# Designing an antibody against acyl carrier protein

A glutamate sits on a loop of gammaproteobacterial acyl carrier protein, among other acidic residues and near a partly hydrophobic helix. An antibody Fv is modelled against this site.

Target: MSKEILDLIAEAKEADEGSVNLGEQLDWDSIAVVTFMALLSERDISVSADGLNKCDTVDDVVALVAAKSA

Starting design: VH: EVQLVQSGAEVKKPGESLRISCKGSGYSFTRSYLTWVRQMPGKGLEWMGRIYILFSIKNYSPSFQGHVTISADKSISTAYLQWSSLKASDTAMYYCARRDRNLSGAFAYWGQGTLVTVSS VL: DIQMTQSPSSLSASVGDRVTITCRASQSISSKLNWYQQKPGKAPKLLIYAASKLQSGVPSRFSGSGSGTDFTLTISSLQPEDFATYYCQQSVNPRGITFGQGTKVEIK

Modelled complex:
Amino acid sequence: MSKEILDLIAEAKEADEGSVNLGEQLDWDSIAVVTFMALLSERDISVSADGLNKCDTVDDVVALVAAKSA
Amino acid sequence: EVQLVQSGAEVKKPGESLRISCKGSGYSFTRSYLTWVRQMPGKGLEWMGRIYILFSIKNYSPSFQGHVTISADKSISTAYLQWSSLKASDTAMYYCARRDRNLSGAFAYWGQGTLVTVSS
Amino acid sequence: DIQMTQSPSSLSASVGDRVTITCRASQSISSKLNWYQQKPGKAPKLLIYAASKLQSGVPSRFSGSGSGTDFTLTISSLQPEDFATYYCQQSVNPRGITFGQGTKVEIK
Repeated sequence: MSKEILDLIAEAKEADEGSVNLGEQLDWDSIAVVTFMALLSERDISVSADGLNKCDTVDDVVALVAAKSA
Repeated sequence: EVQLVQSGAEVKKPGESLRISCKGSGYSFTRSYLTWVRQMPGKGLEWMGRIYILFSIKNYSPSFQGHVTISADKSISTAYLQWSSLKASDTAMYYCARRDRNLSGAFAYWGQGTLVTVSS
Repeated sequence: DIQMTQSPSSLSASVGDRVTITCRASQSISSKLNWYQQKPGKAPKLLIYAASKLQSGVPSRFSGSGSGTDFTLTISSLQPEDFATYYCQQSVNPRGITFGQGTKVEIK
């Protein structure tokens, strides 16, 4: 679960596979946010840009996605 | 094996439109970032921009924003670089390349290049 | 925008010479620096990635070193097939990729 979300964050950032870890700052831009939203939507998970823009850490994103998935 | 095969050389006049192509095989083309690089005669390599194929999410170098269009047709594993009105200064070699995220973002795979010549 | 400056712009060397090419980044790029070889009419070929890691199929006479802002490509014993232009490239910003201006290695 967490590993899959970490890999999607890395893909959206164009970062190396395995380079995104819990406990880290997100350090991503609006293009990455939009790409991540699209990757989640393909998996029937809907998150808002506003929700993602309020996240500061990788852990915040993992928590947000967990709250939105059934 | 990974391959990127580009369309053939073009000879055009100023003001004409042009679309060149890059077809990928041997990897997951749609879940990938495809890059275009320009090399003017006798000059170095210039990053033009890239596209995330699956969602057509694009990013351009400021030098090329508004001058070229990057697009893709994922059903045929093909990316495109397009000009609506060519200028003589567009004369260059154009490469497509795949950014390899497991090689520190290096480009291990390149197309063979498409020479575009724009002259009167 | 991270500027990459190579030195020298060109050099002449003989077969068997040790050749050193440098690349300097305008700000720290950690070890996210790649080196390419390009021969006339051919696409660039990846030699070194992550500053010092040798790409598969590249001869061991090629090596890279450095981190931060100062990087070096070394050819320990120049061969006839090594006469080419060499480029460094930073990959720290995937949406702002930049190349050095190139170093042409010519036969003396």

Every structure and binding effect here is computed, not measured. Numbering is sequential along each chain. Antibody residues are marked heavy or light, and unmarked residues belong to the target.

That glutamate is Glu14, which starts out in salt bridges with heavy Arg50 and light Arg95. Each mutant is made from, and compared with, the best design so far.

## The heavy-chain loops

Q: What does heavy F55Y/G105S do?

A: It scores below the starting design. Heavy Phe55 lies against Ala38 and Leu39, while heavy Gly105 only grazes Asp16. A hydroxyl may suit that hydrophobic patch poorly, but the mutant cannot be placed reliably, so the cause is uncertain.

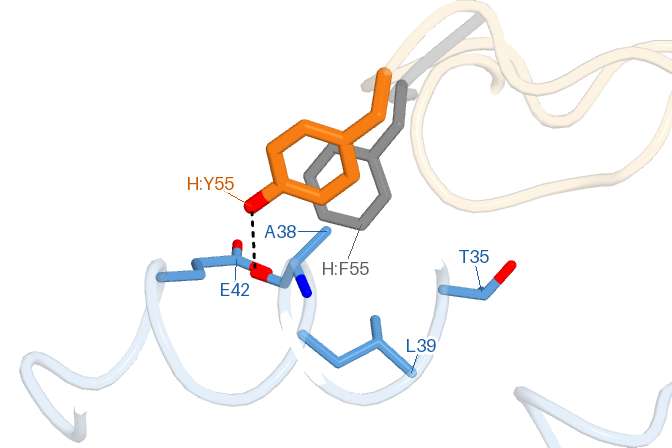
Heavy F55Y, with the old side chain gray, the new one orange, and target Thr35, Ala38, Leu39 and Glu42 blue. Throughout, dashed lines are the polar contacts of just the one model drawn; a bond that most other predictions lack is treated as absent in the text.

Q: How does heavy Y33N/Y52Q fare?

A: Predicted affinity is lower. Heavy Tyr33 hydrogen-bonds to the Glu11 backbone and rests on Glu14, and heavy Tyr52 hydrogen-bonds to Glu11 and rests on Thr35. In the mutant, heavy Asn33 bonds to Glu14, but heavy Gln52 hardly reaches the target. The smaller amides probably cannot replace the rings' packing.

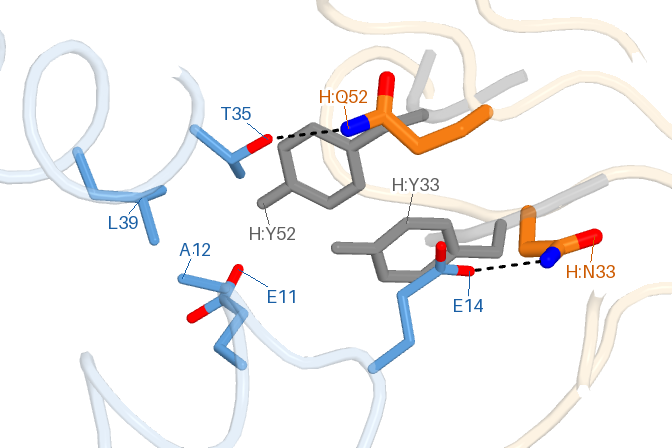
Heavy Y33N/Y52Q with target Glu11, Ala12, Glu14, Thr35 and Leu39.

Q: What about heavy Y52P/R101L?

A: The predicted loss is large. Proline removes the ring and hydroxyl of heavy Tyr52, and leucine cannot copy the side-chain hydrogen bond from heavy Arg101 to the Ala15 backbone. Either could matter, and there is no dependable model of the new contacts.

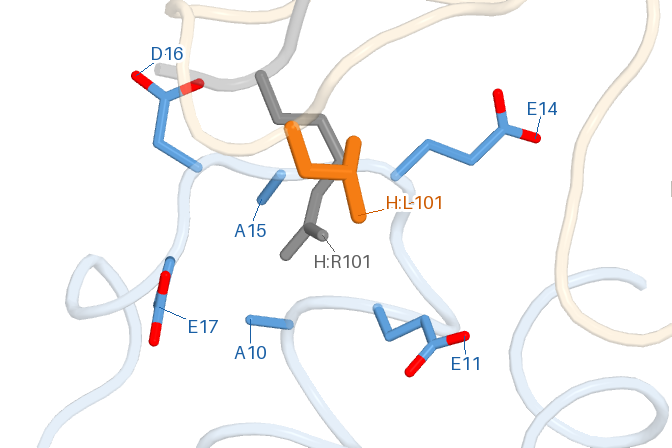
Heavy R101L with target Glu11, Glu14, Ala15, Asp16 and Glu17.

Q: What happens with heavy S28D/R99K?

A: It is predicted to stabilize the complex, and both substitutions carry forward. Heavy Arg99 hydrogen-bonds to the Glu14 backbone, whereas lysine forms a salt bridge with its carboxylate. Heavy Arg101 also trades its Ala15 bond for a backbone-to-backbone bond with Glu17. Heavy position 28 has no lasting contact either way, so the lysine is the likelier contributor, though it is not tested alone.

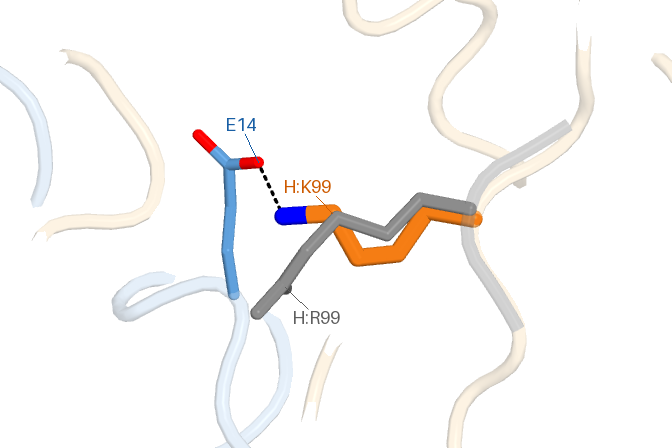
Heavy R99K beside target Glu14.

Q: What is the effect of heavy F29A?

A: It scores below the best design so far. Neither side chain steadily touches the target, so contacts do not explain this. The phenylalanine may support the shape of its own loop.

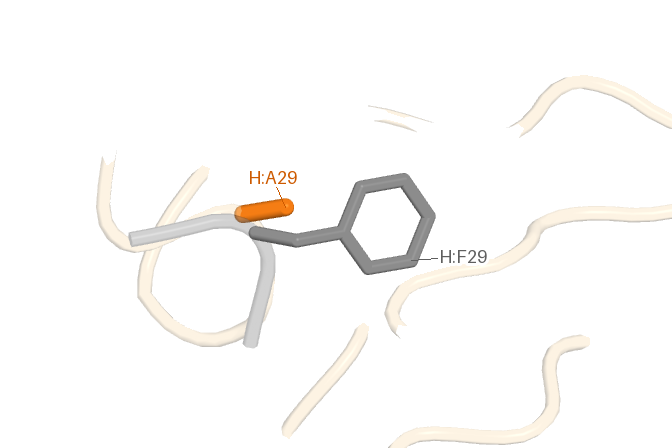
Heavy F29A, with no target residue near enough to draw.

## Around the acidic loops

Q: How does heavy L103S with light R95V compare?

A: Predicted affinity is far lower. Light Arg95 forms salt bridges with Glu14 and Asp29 and leans on Ile31, and valine keeps none of this. Heavy position 103 only brushes Asp16 before and after. The lost light-chain contacts are the likelier cause, although several heavy-chain contacts also shift.

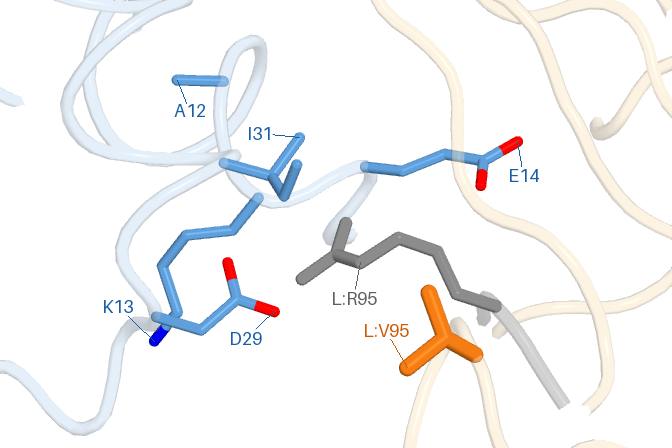
Light R95V with target Ala12, Lys13, Glu14, Asp29 and Ile31.

Q: What does heavy Y52F/N102D do?

A: It is predicted to destabilize the complex greatly. Phenylalanine lacks the hydroxyl that heavy Tyr52 offers Glu11, and heavy Asp102 puts a negative charge where asparagine skims Asp16 and Glu17. Both are plausible costs, but the mutant's placement is too uncertain to confirm either.

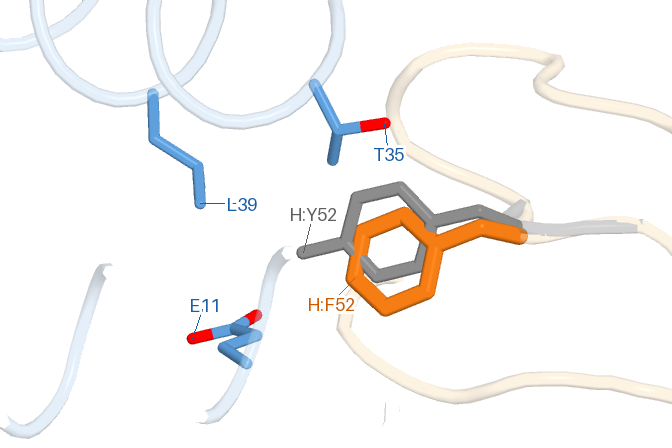
Heavy Y52F, overlaid on the earlier design's pose, with target Glu11, Thr35 and Leu39.

Q: And heavy N59K/G105R?

A: This is a predicted loss, despite new contacts from two previously marginal positions. Heavy Lys59 pairs with Asp29 and touches Ile31, while heavy Arg105 pairs with Glu11 and hydrogen-bonds along the loop from Glu14 to Asp16. Meanwhile, heavy Arg31 switches from Glu11 to Glu42, and heavy Tyr52 leaves Thr35. The new interactions may come at the expense of better ones.

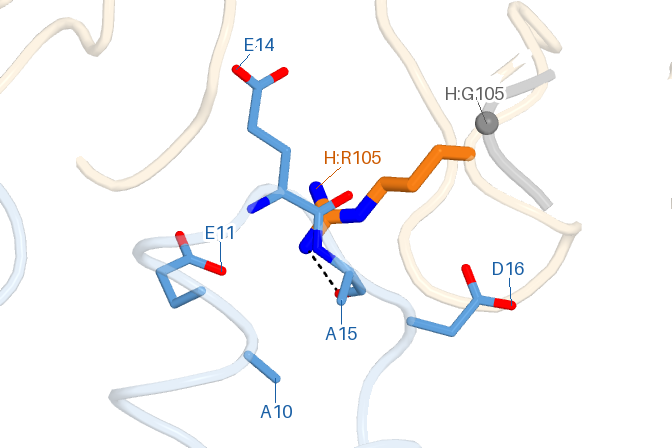
Heavy G105R with target Ala10, Glu11, Glu14, Ala15 and Asp16.

## The helix from Ile31 to Arg43

Q: How does heavy R31K/F55W fare?

A: It scores far below the best design so far. Heavy Arg31 forms a salt bridge with Glu11, and heavy Phe55 covers Ala38 and Leu39. Lysine may be too short or tryptophan too bulky, but without a trustworthy structure these remain guesses.

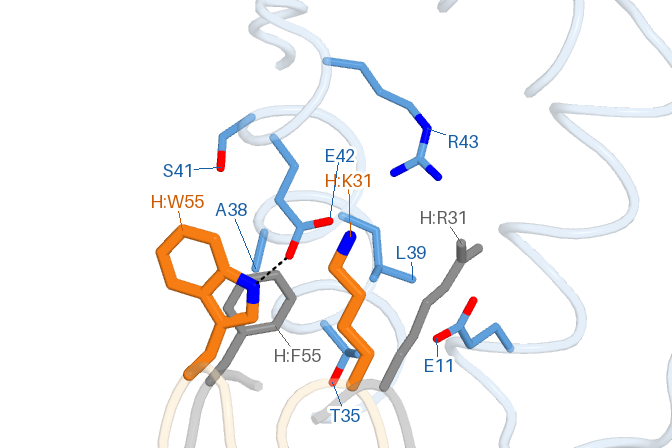
Heavy R31K/F55W with target Glu11, Ala38, Leu39, Glu42 and Arg43.

Q: What about heavy L54K?

A: Predicted affinity is higher, and the substitution is kept. Leucine scarcely meets Glu42, whereas lysine lies along it and forms a salt bridge, which probably explains the gain. Elsewhere, heavy Tyr33 moves its hydrogen bonding from the Glu11 backbone to the Ala12 backbone and Thr35. Glu14 loses its salt bridge with heavy Lys99 and its packing with light Pro94.

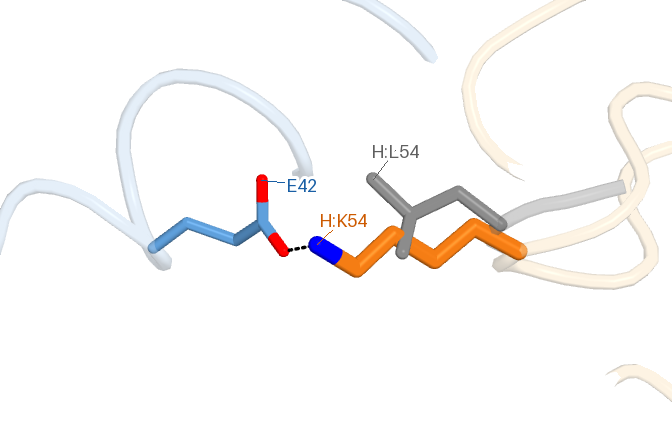
Heavy L54K beside target Glu42.

Q: What happens with light R95L/G96H?

A: The pair gives a predicted gain and carries forward. By now, light Arg95 pairs only with Asp29. Leucine gives up that salt bridge but nestles against Asp29 and Ile31, and heavy Lys99 regains its bridge to Glu14. Since the shorter valine made no steady contact, reach may matter more here than charge. Light position 96 has no regular target partner before or after, but histidine could contribute indirectly.

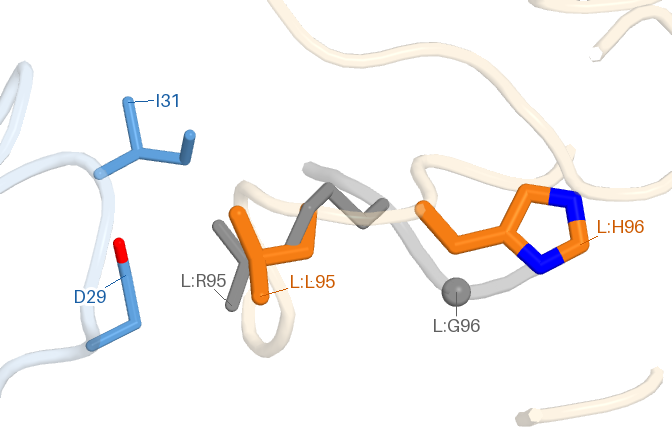
Light R95L/G96H with target Asp29 and Ile31.

## The rim of the site

Q: What is the effect of heavy N102R?

A: It is predicted to destabilize the complex. Asparagine sits at the fringe of Asp16 and Glu17, and arginine settles against Glu17 without forming a salt bridge. The contacts do not explain the loss, but nearby acids evidently do not guarantee a reward for positive charge.

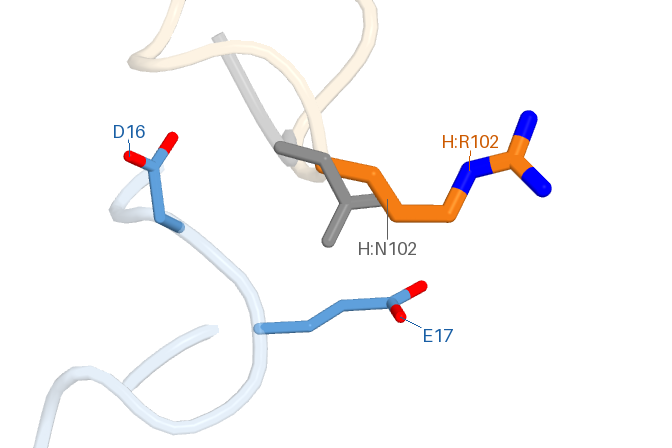
Heavy N102R with target Asp16 and Glu17.

Q: How does heavy K54L/S104K compare?

A: Predicted affinity is lower. Restoring leucine removes the Glu42 salt bridge, while heavy Lys104 simply keeps the backbone hydrogen bond that serine makes to Asp16. Other contacts shift too, but the lost bridge is the likely cause, given the predicted gain from heavy L54K alone.

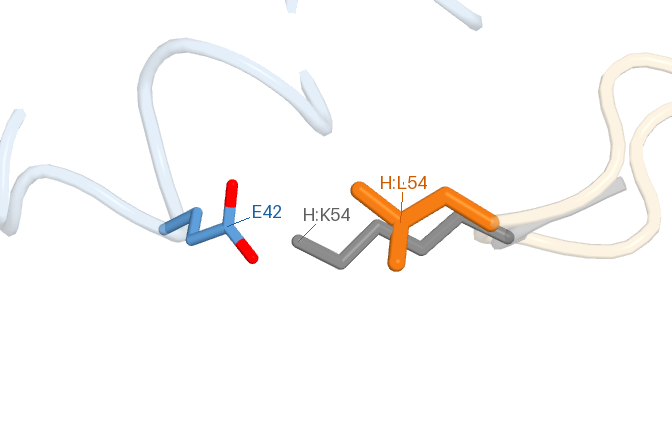
Heavy K54L beside target Glu42.

## The center, around Glu14

Q: What does heavy R50K do?

A: It scores about level with the best design so far, so arginine stays. Both side chains form a salt bridge with Glu14, suggesting that charge matters more here than exact shape.

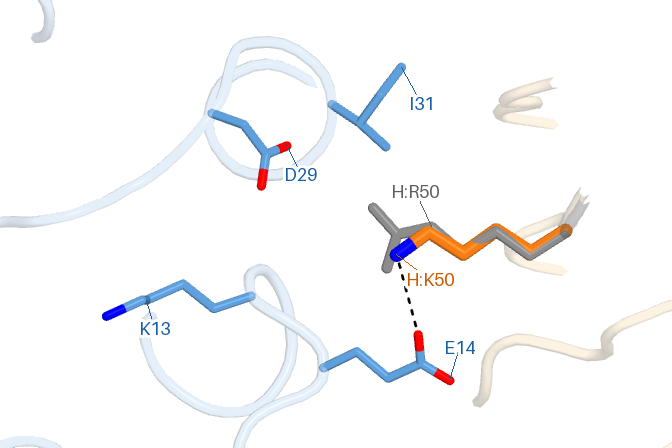
Heavy R50K with target Lys13, Glu14, Asp29 and Ile31.

Q: How does heavy Y33F/L103Q fare?

A: The result is a large predicted loss. Heavy Phe33 still rests on Glu14 and now meets Ile31, but it loses tyrosine's packing with Ala12 and its hydrogen bonds to the Ala12 backbone and Thr35. Heavy position 103 remains marginal. The missing hydroxyl is the likelier cause, although both mutants that replace heavy Leu103 score far lower, so that leucine may matter too.

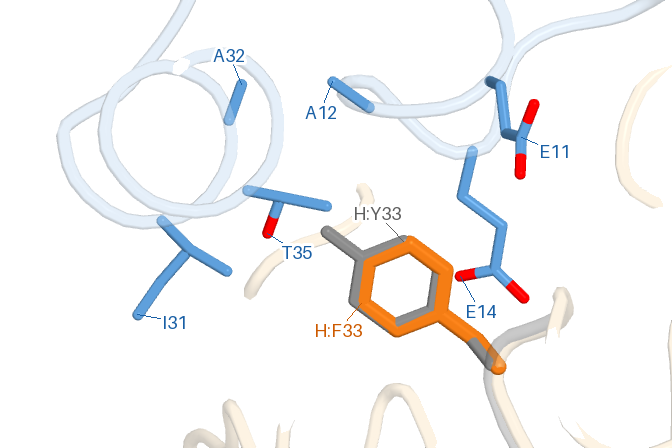
Heavy Y33F with target Glu11, Ala12, Glu14, Ile31 and Thr35.

## The whole interface

The best design overall combines heavy S28D/L54K/R99K with light R95L/G96H. It scores far above the start, and its interface is predicted with confidence.

Final design: VH: EVQLVQSGAEVKKPGESLRISCKGSGYDFTRSYLTWVRQMPGKGLEWMGRIYIKFSIKNYSPSFQGHVTISADKSISTAYLQWSSLKASDTAMYYCARKDRNLSGAFAYWGQGTLVTVSS VL: DIQMTQSPSSLSASVGDRVTITCRASQSISSKLNWYQQKPGKAPKLLIYAASKLQSGVPSRFSGSGSGTDFTLTISSLQPEDFATYYCQQSVNPLHITFGQGTKVEIK

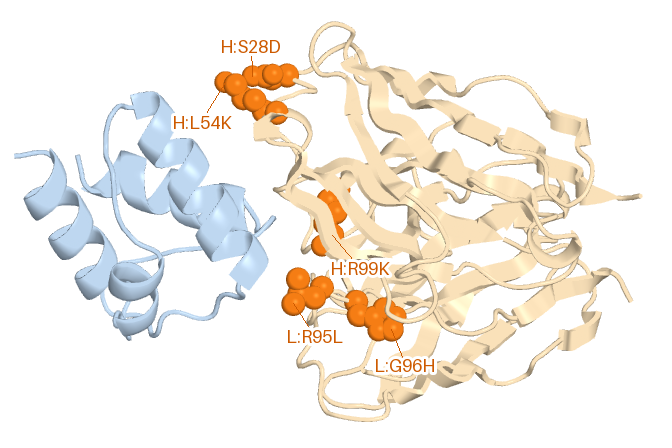
The final complex, with the target pale blue, the antibody pale orange, and side chains that differ from the start as orange spheres.

What does this target want from a binder? The predictions favor well-placed positive charges: heavy Lys54 at Glu42, heavy Arg31 at Glu11, and heavy Lys99 at Glu14, joined by arginine or lysine at heavy position 50. They favor tyrosines at heavy positions 33 and 52, which combine packing with hydrogen bonds around Glu11, Ala12 and Thr35.

Along the helix, the preferred design uses hydrophobic side chains, with heavy Phe55 on Ala38 and Leu39, heavy Ile57 on Val34 and Thr35, and light Leu95 on Ile31. Heavy Arg101 and heavy Ser104 hold the loop from Ala15 to Glu17 through hydrogen bonds involving the backbone.

Much of the evidence comes from paired substitutions, but the predictions argue against stripping the tyrosines of their rings or hydroxyls, shortening light position 95 to valine, or adding charge at heavy positions 102 and 105. They also favor keeping heavy Phe29, even though it has no steady contact with the target.